The target is the CRISPR-associated endoribonuclease Cas2 from Thermoprotei.

Target sequence: MYLVIYDISDDPLRTKVAAFLKSKGLTRIQYSAFVGKLTSSQLRDVVAGVKLLTRGRDSERLNVQVFPITESQYEQRTVIGKTYGEEDVVVT

Starting nanobody (each chain numbered sequentially): QVQLVESGGGLVQAGGSLRLSCAASGRTFLVQLVGWFRQAPGKERESVAAITVRRGKTHYADSVKGRFTISRDNSKNTVYLQMNSLKPEDTAVYYCAAALDYSLTPGDPNIYWGQGTQVTVSS

Structure prediction before any mutation:
């Protein structure tokens, strides 16, 4: 599985990157962190899509990092405080 | 990635009780929110109740508040819906749903669904 973290100063772009990552089946775990399982082809699509969305932004505070992680490492994580969205449950 | 199996449905007289179970298997450590939905013939699927995995915070549709109770057994990866004071209008197929985030919105790719269990309440 993969961990995707980012630091993006432009609010509209940050929103687009988050929506894109969610559309690829990744789960948001912090304001700027997503996690999920991706095949090799899905990972290439995610990286390509983020590159396209961030194209031409060299003067902005912008960073995106993608880490391969194991399911065991994720499961064994320590969580301190509230999880993203835990206080804002949406049921429709 | 996550499989859900509902059980406990059946035929019951109005005023009676049923307990539904939703057993989760697979990558259950990814699940953050579990809920129950229902769909009566010719009607849209509607939410019934939900519970958060970490803190056990519960949510109910207004139509079931005070009659239905959602609970979770962490040791069994199983969520229950205790349905008391059943009414004919509670007749539906009941579906278990699991979300990898804190949103149970139909059509979301992060939601896993069970096959459904029939509940029939006779007058």
């Amino acid at each position: 599985m993969y961990l995707v973290i980012y630091d993006i100063s432009d609010d509209p772009l940050r929103t687009k990157v988050a929506a894109f990552l969610k559309s690829k089946g990744l789960t948001r775990i912090q304001y700027s962190a997503f996690v999920g399982k991706l095949t090799s082809s899905q990972l290439r699509d995610v990286v390509a899509g983020v590159k396209l969305l961030t194209r031409g932004r060299d003067s902005e505070r912008l960073n995106v990092q993608v880490f391969p992680i194991t399911e065991s490492q994720y499961e064994q994580r320590t969580v301190i405080g509230k999880t993203y969205g835990e206080e804002d449950v949406v049921v429709t | 990635q996550v499989q859900l199996v509902e059980s406990g449905g059946g035929l019951v007289q109005a005023g009676g009780s049923l307990r539904l179970s939703c057993a989760a298997s697979g990558r259950t450590f990814l699940v953050q929110l579990v809920g129950w939905f229902r769909q009566a013939p010719g009607k849209e699927r509607e939410s019934v109740a939900a519970i958060t995995v970490r803190r056990g915070k519960t949510h109910y549709a207004d139509s079931v508040k005070g009659r239905f109770t959602i609970s979770r057994d962490n040791s069994k990866n199983t969520v229950y819906l205790q349905m008391n004071s059943l009414k004919p209008e509670d007749t539906a197929v009941y579906y278990c749903a699991a979300a990898l985030d804190y949103s149970l919105t139909p059509g979301d790719p992060n939601i896993y669904w069970g096959q459904g269990t029939q509940v029939t309440v006779s007058s």

All structures and binding effects described here came from computation, and none was measured.

## Candidate 1

Changing the binder's serine 103 to alanine and leucine 104 to glutamate ranked worse than the parent, the starting design. No reliable complex was predicted. In the parent, Leu104 in CDR3 lay against target Val91 and made backbone hydrogen bonds with target Val90 and Thr92. A charge may have suited that nonpolar spot poorly, though Ala103 could also have contributed.

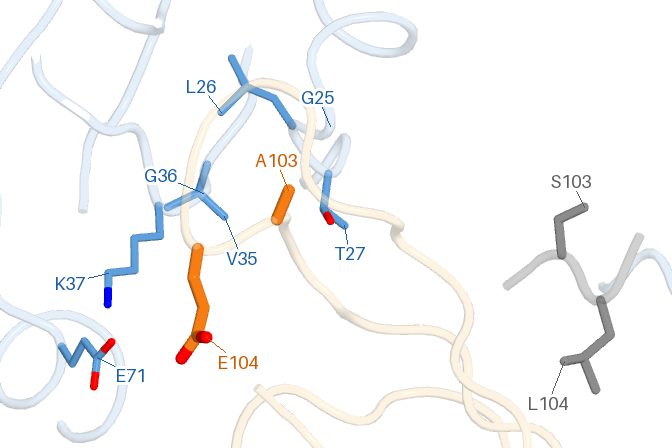
Leucine 104 to glutamate and serine 103 to alanine, overlaid on the parent's pose, with old side chains gray, new ones orange and target residues, including Thr27, Lys37 and Glu71, blue. These views use one predicted model apiece and draw its polar contacts as dashes; a bond that most other predictions lack is treated as absent in the text.

## Candidate 2

With arginine 27 changed to phenylalanine and leucine 104 to valine, computed binding went down. The model could not place this binder with confidence. Phenylalanine could not keep the salt bridge from Arg27 in CDR1 to target Glu71, and the shorter valine may have covered target Val91 less well.

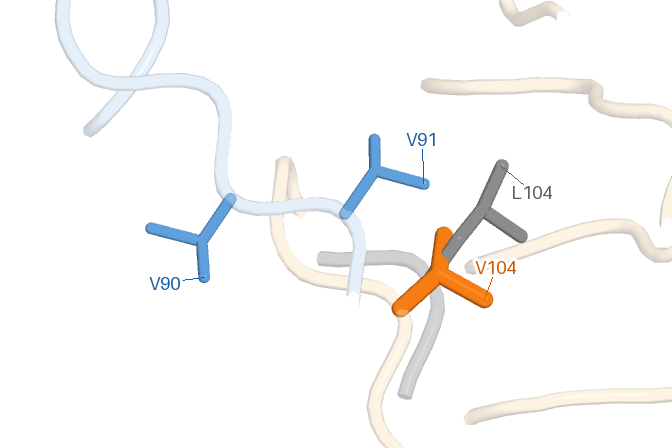
Leucine 104 to valine, with target Val90 and Val91.

## Candidate 3

Arginine 27 to lysine, together with serine 103 to aspartate, left predicted binding about unchanged. Lys27 kept the salt bridge to target Glu71 and remained near the like-charged target Lys37. Asp103 paired with target Lys22 and rested on Val90, but binder residues 104 and 105 lost their hydrogen bonds to target Thr92. Gains and losses may have cancelled, and the parent stayed.

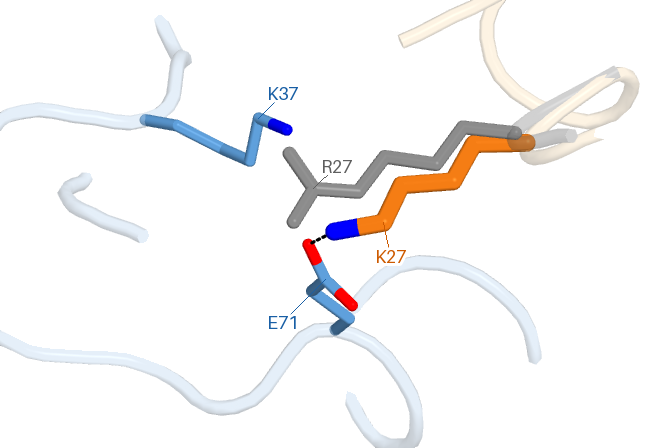
Arginine 27 to lysine, with target Lys37 and Glu71.

## Candidate 4

The pairing of alanine 99 to asparagine and aspartate 108 to asparagine was predicted to be harmful. No dependable pose emerged. In the parent's CDR3, Ala99 had no consistent target contact and Asp108 only grazed target Lys22, so the contacts did not explain the drop.

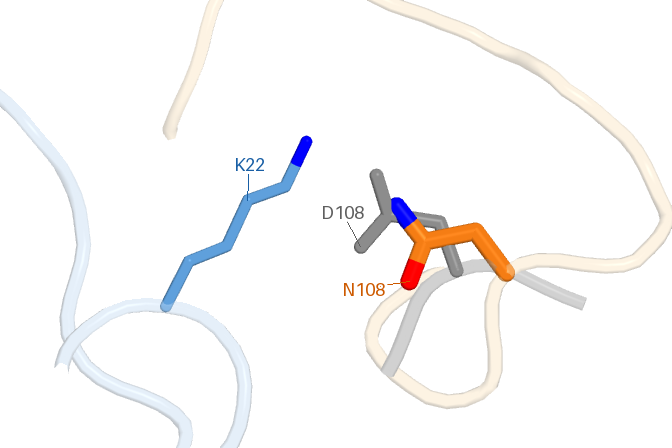
Aspartate 108 to asparagine, overlaid on the parent's pose near target Lys22.

## Candidate 5

This candidate combined tyrosine 102 to lysine with leucine 104 to valine, and it ranked lower. Its placement was uncertain. The parent's Tyr102 had lain along target Thr83, Tyr84, Gly85, Glu86 and Val89, with a backbone hydrogen bond to Val90. A flexible lysine would probably cover that surface less well than a ring, but Val104 was also a suspect.

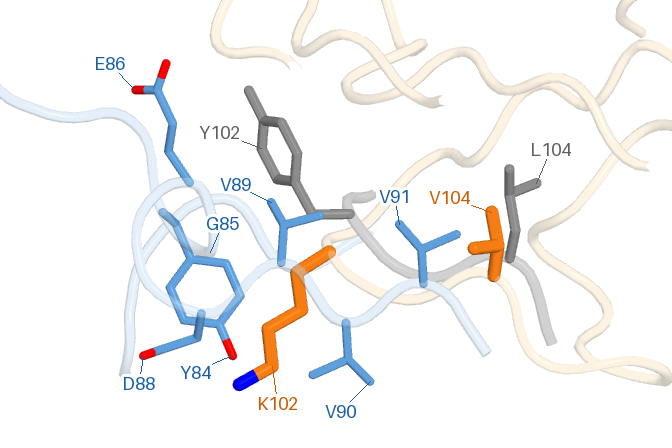
Tyrosine 102 to lysine and leucine 104 to valine, with target Tyr84 to Glu86 and Asp88 to Val91.

## Candidate 6

Predicted binding was reduced by tyrosine 102 to lysine combined with threonine 105 to leucine. Again the pose was unresolved. Besides losing the ring at 102, the binder lost the hydroxyl of Thr105, a residue that had hydrogen-bonded to target Thr92. Two declines with Lys102 suggested that the tyrosine mattered, without isolating it.

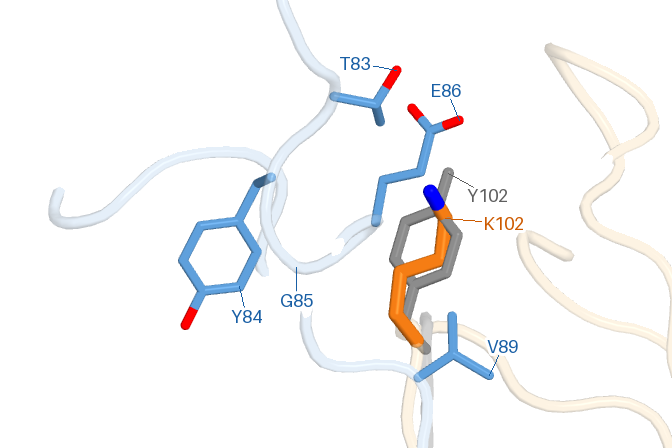
Tyrosine 102 to lysine, with target Thr83 to Glu86 and Val89.

## Candidate 7

Phenylalanine 29 to valine, arginine 55 to histidine and threonine 105 to phenylalanine together ranked worse. The prediction settled on no convincing arrangement. Three contacts were at risk: Phe29 against the target helix at Glu71, Tyr74 and Glu75, the salt bridge from Arg55 in CDR2 to target Glu86, and the Thr105 bond to target Thr92.

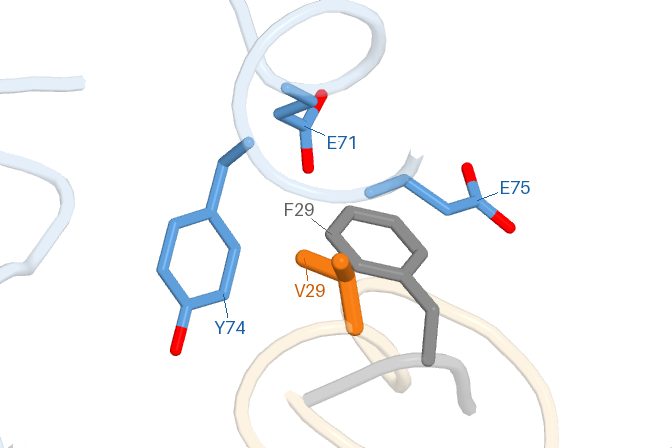
Phenylalanine 29 to valine, with target Glu71, Tyr74 and Glu75.

## Candidate 8

On changing alanine 50 to tryptophan and leucine 104 to tyrosine, computed binding went up, and this became the parent. Ala50 in CDR2 had scarcely reached target Val91, whereas Trp50 packed against target Val89. Tyr104 preserved the backbone bonds and the contact with target Val91.

The binder's Phe37 now met target Val91 and its Pro106 met Thr92, while His59 left target Val89 and Thr105 lost its hydrogen bond. Fuller burial of the target's valines plausibly outweighed those losses.

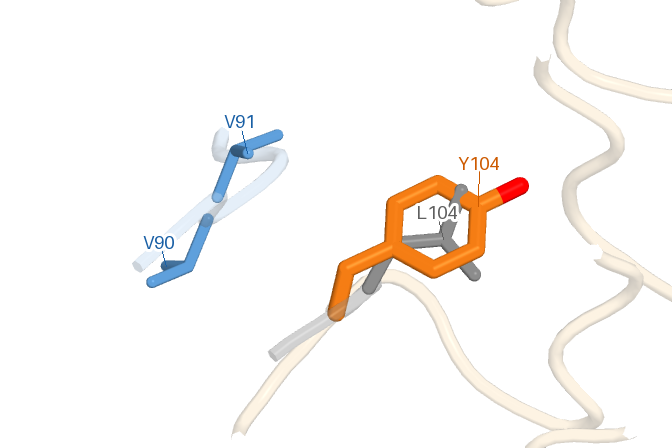
Leucine 104 to tyrosine, with target Val90 and Val91.

## Candidate 9

Leucine 30 to tyrosine with asparagine 110 to threonine ranked far lower than the new parent. No trustworthy pose was found. Leu30 had rested on target Tyr74, and Asn110 had hydrogen-bonded to the backbone of target Gly25. The ring may have been too bulky, or threonine too short to keep that bond.

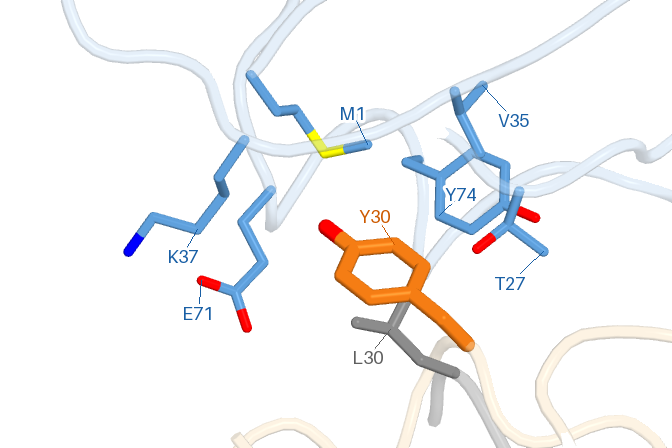
Leucine 30 to tyrosine, with target residues including Met1, Val35 and Tyr74.

## Candidate 10

Changing leucine 30 to phenylalanine, threonine 105 to tyrosine and asparagine 110 to histidine was predicted to be very harmful. The binder's position was again unclear. Thr105 had only brushed target Thr92 in this parent. As in candidate 9, a ring at 30 came with the loss of Asn110, so the two explanations could not be separated.

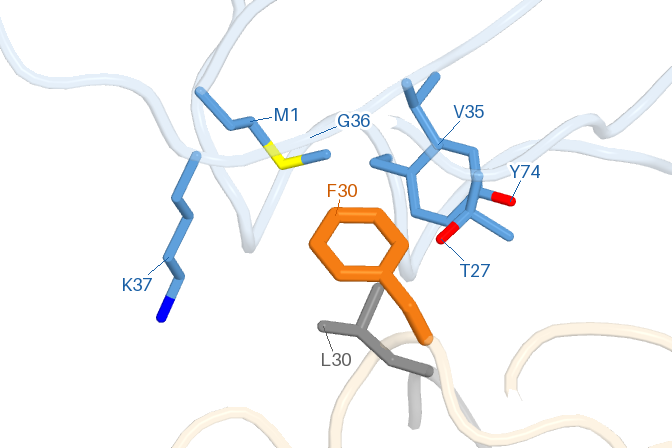
Leucine 30 to phenylalanine, with target residues including Met1, Val35 and Tyr74.

## Candidate 11

With arginine 27 changed to leucine and leucine 30 to methionine, predicted binding was improved, and both changes were carried forward. Leu27 still lay against target Lys37 and Glu71, giving up the salt bridge but also the likely repulsion from Lys37. The flexible Met30 reached target Met1 as well as Tyr74.

In CDR3, Leu100 and Asn110 gained contacts with target Thr27, and Pro109 with target Gly25. Arg55 lost a hydrogen bond to target Gly81, and Tyr102 left target Tyr84. Charge relief and extra packing may both have helped.

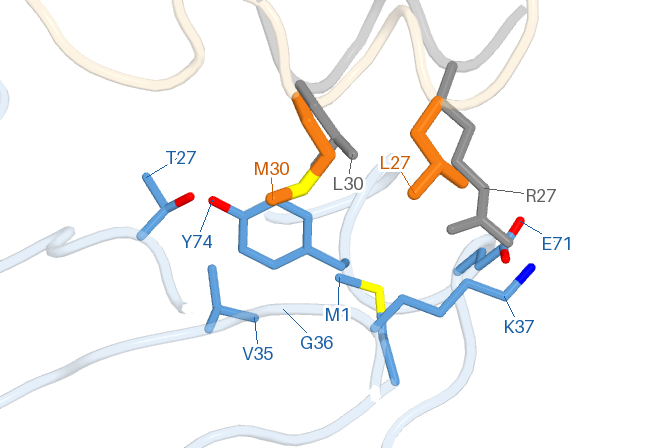
Arginine 27 to leucine and leucine 30 to methionine, with target residues including Met1, Lys37, Glu71 and Tyr74.

## Candidate 12

Computed binding went down sharply with leucine 27 to serine, phenylalanine 29 to tyrosine and aspartate 108 to asparagine. Ser27 and Tyr29 formed hydrogen bonds to target Lys37 and Glu71, respectively, in place of packing. Asn108 lost the salt bridge that Asp108 had by now formed with target Lys22, and Tyr104 lost its backbone bond to target Thr92. The new polar contacts apparently did not compensate.

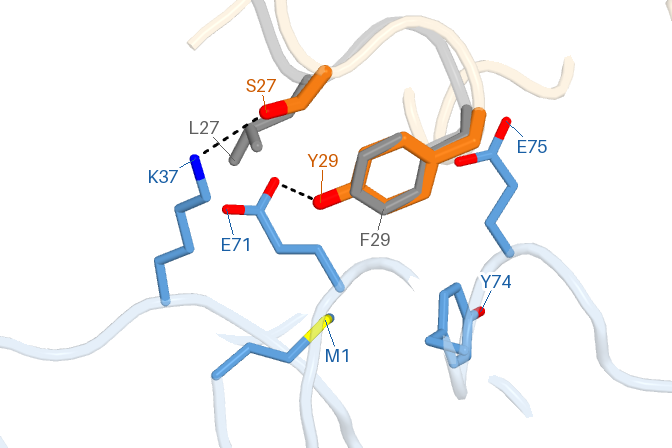
Phenylalanine 29 to tyrosine and leucine 27 to serine, with target residues including Lys37, Glu71 and Tyr74.

## Candidate 13

Serine 103 to threonine, tyrosine 104 to leucine and isoleucine 111 to threonine ranked higher together, giving the next parent. Thr103 packed against target Val90, which serine had hardly touched, perhaps through its added methyl group. Leu104 kept the tyrosine's contacts, so a ring seemed unnecessary there. Position 111 had no stable target contact before or after.

Trp50 gained target Val91, and Thr105 regained its bond to target Thr92. Met30, Pro106 and Pro109 lost contact with target Tyr74, Thr92 and Gly25, respectively.

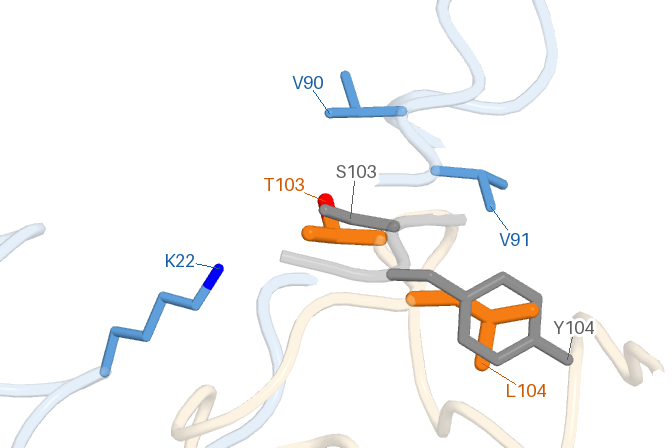
Tyrosine 104 to leucine and serine 103 to threonine, with target Lys22, Val90 and Val91.

## Candidate 14

Predicted binding was reduced by threonine 52 to phenylalanine with threonine 103 to leucine. Phe52 added packing against target Glu86 and Val89, and Leu103 still met target Val90. However, the binder's Leu33 lost target Val89 and its Arg54 lost target Thr83, so the new bulk may have displaced existing contacts.

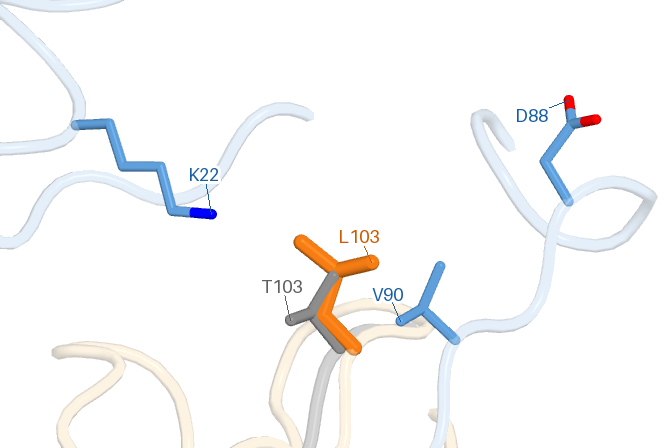
Threonine 103 to leucine, with target Lys22, Asp88 and Val90.

## Candidate 15

The combination of tryptophan 50 to alanine, arginine 54 to glutamate and threonine 105 to asparagine ranked far worse. Ala50 kept target Val91 but lost Val89. Arg54 had lain against target Val79 and Thr83 and hydrogen-bonded to the Gly81 backbone. Glu54 did none of this and only skimmed target Glu86, which would be expected to repel it. Asn105 and Tyr102 lost the hydrogen bonds to target Thr92 and Thr83, respectively.

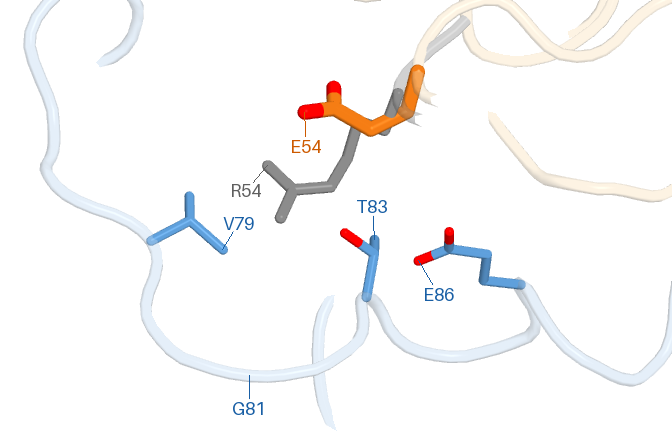
Arginine 54 to glutamate, with target Val79, Gly81, Thr83 and Glu86.

## Candidate 16

Leucine 27 to asparagine, proline 106 to isoleucine and asparagine 110 to serine were predicted to be strongly harmful as a set. Asn27 traded packing against target Lys37 for a hydrogen bond, and Ile106 gained a backbone bond to target Thr92. Ser110, perhaps too short, lost the asparagine's hydrogen bonds to target Thr27 and the Leu26 backbone. The salt bridge from Asp108 to target Lys22 also disappeared.

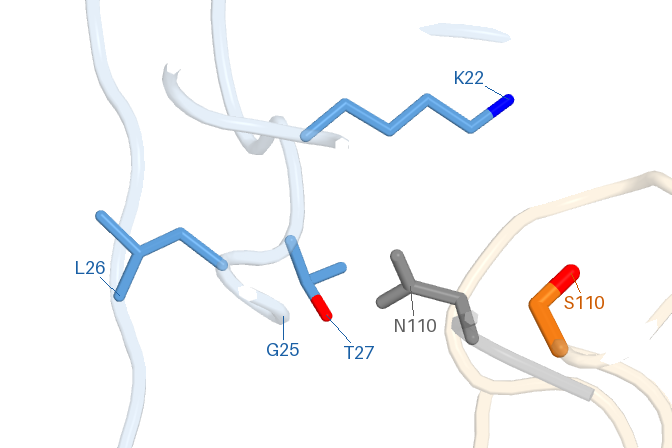
Asparagine 110 to serine, with target Lys22, Gly25, Leu26 and Thr27.

## Candidate 17

After leucine 33 to histidine and aspartate 101 to leucine, computed binding went down steeply. No credible pose resulted. Leu33 had covered target Val89, and Asp101 had formed a salt bridge with target Lys22. Either a polar ring at the nonpolar contact or the missing charge could have been responsible.

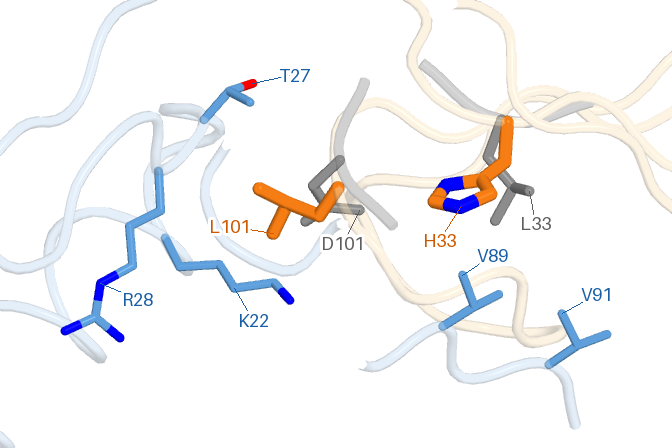
Aspartate 101 to leucine and leucine 33 to histidine, overlaid on the parent's pose, with target residues including Lys22 and Val89.

## Candidate 18

Methionine 30 to asparagine with leucine 33 to isoleucine ranked much lower. Asn30 touched target Tyr74 instead of Met1, and Ile33 barely reached target Val89. Both changes seemed to weaken nonpolar contacts, the second through side-chain shape alone.

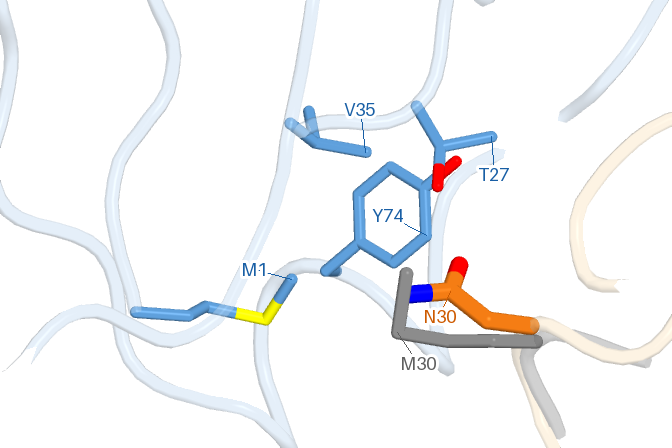
Methionine 30 to asparagine, with target Met1, Thr27, Val35 and Tyr74.

## Final design and what the predictions favored

Candidate 13 was the best overall, ranking far higher than the start with a confidently predicted interface. It differed from the start by Leu27, Met30, Trp50, Thr103 and Thr111.

Final sequence: QVQLVESGGGLVQAGGSLRLSCAASGLTFMVQLVGWFRQAPGKERESVAWITVRRGKTHYADSVKGRFTISRDNSKNTVYLQMNSLKPEDTAVYYCAAALDYTLTPGDPNTYWGQGTQVTVSS

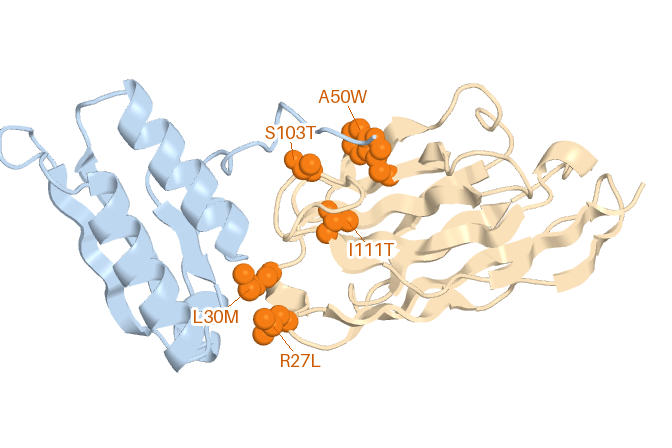
The final complex, with the target pale blue, the binder pale orange and side chains that differ from the start as orange spheres.

Since changes always came in groups, preferences at single positions remained inferences. The predictions favored CDR3 backbone pairing with target Val90 and Thr92, supported by the binder's Tyr102, threonines at 103 and 105, and leucine or tyrosine at 104. They also favored covering target Val89 and Val91 with the binder's Leu33, Phe37 and Trp50.

In CDR1, nonpolar side chains did best: Leu27 against target Lys37, Phe29 against the target's Glu71 to Glu75 helix, and Met30 against target Met1. Polar groups suited specific partners, with Asp101 and Asp108 at target Lys22, Asn110 at target Leu26 and Thr27, Arg54 at target Gly81, and Arg55 at target Glu86.

The predictions argued for avoiding small polar residues at binder position 27, rings or asparagine at 30, glutamate at 54, lysine at 102, valine or glutamate at 104, and any of the tested replacements for Leu33, Asp108 or Asn110.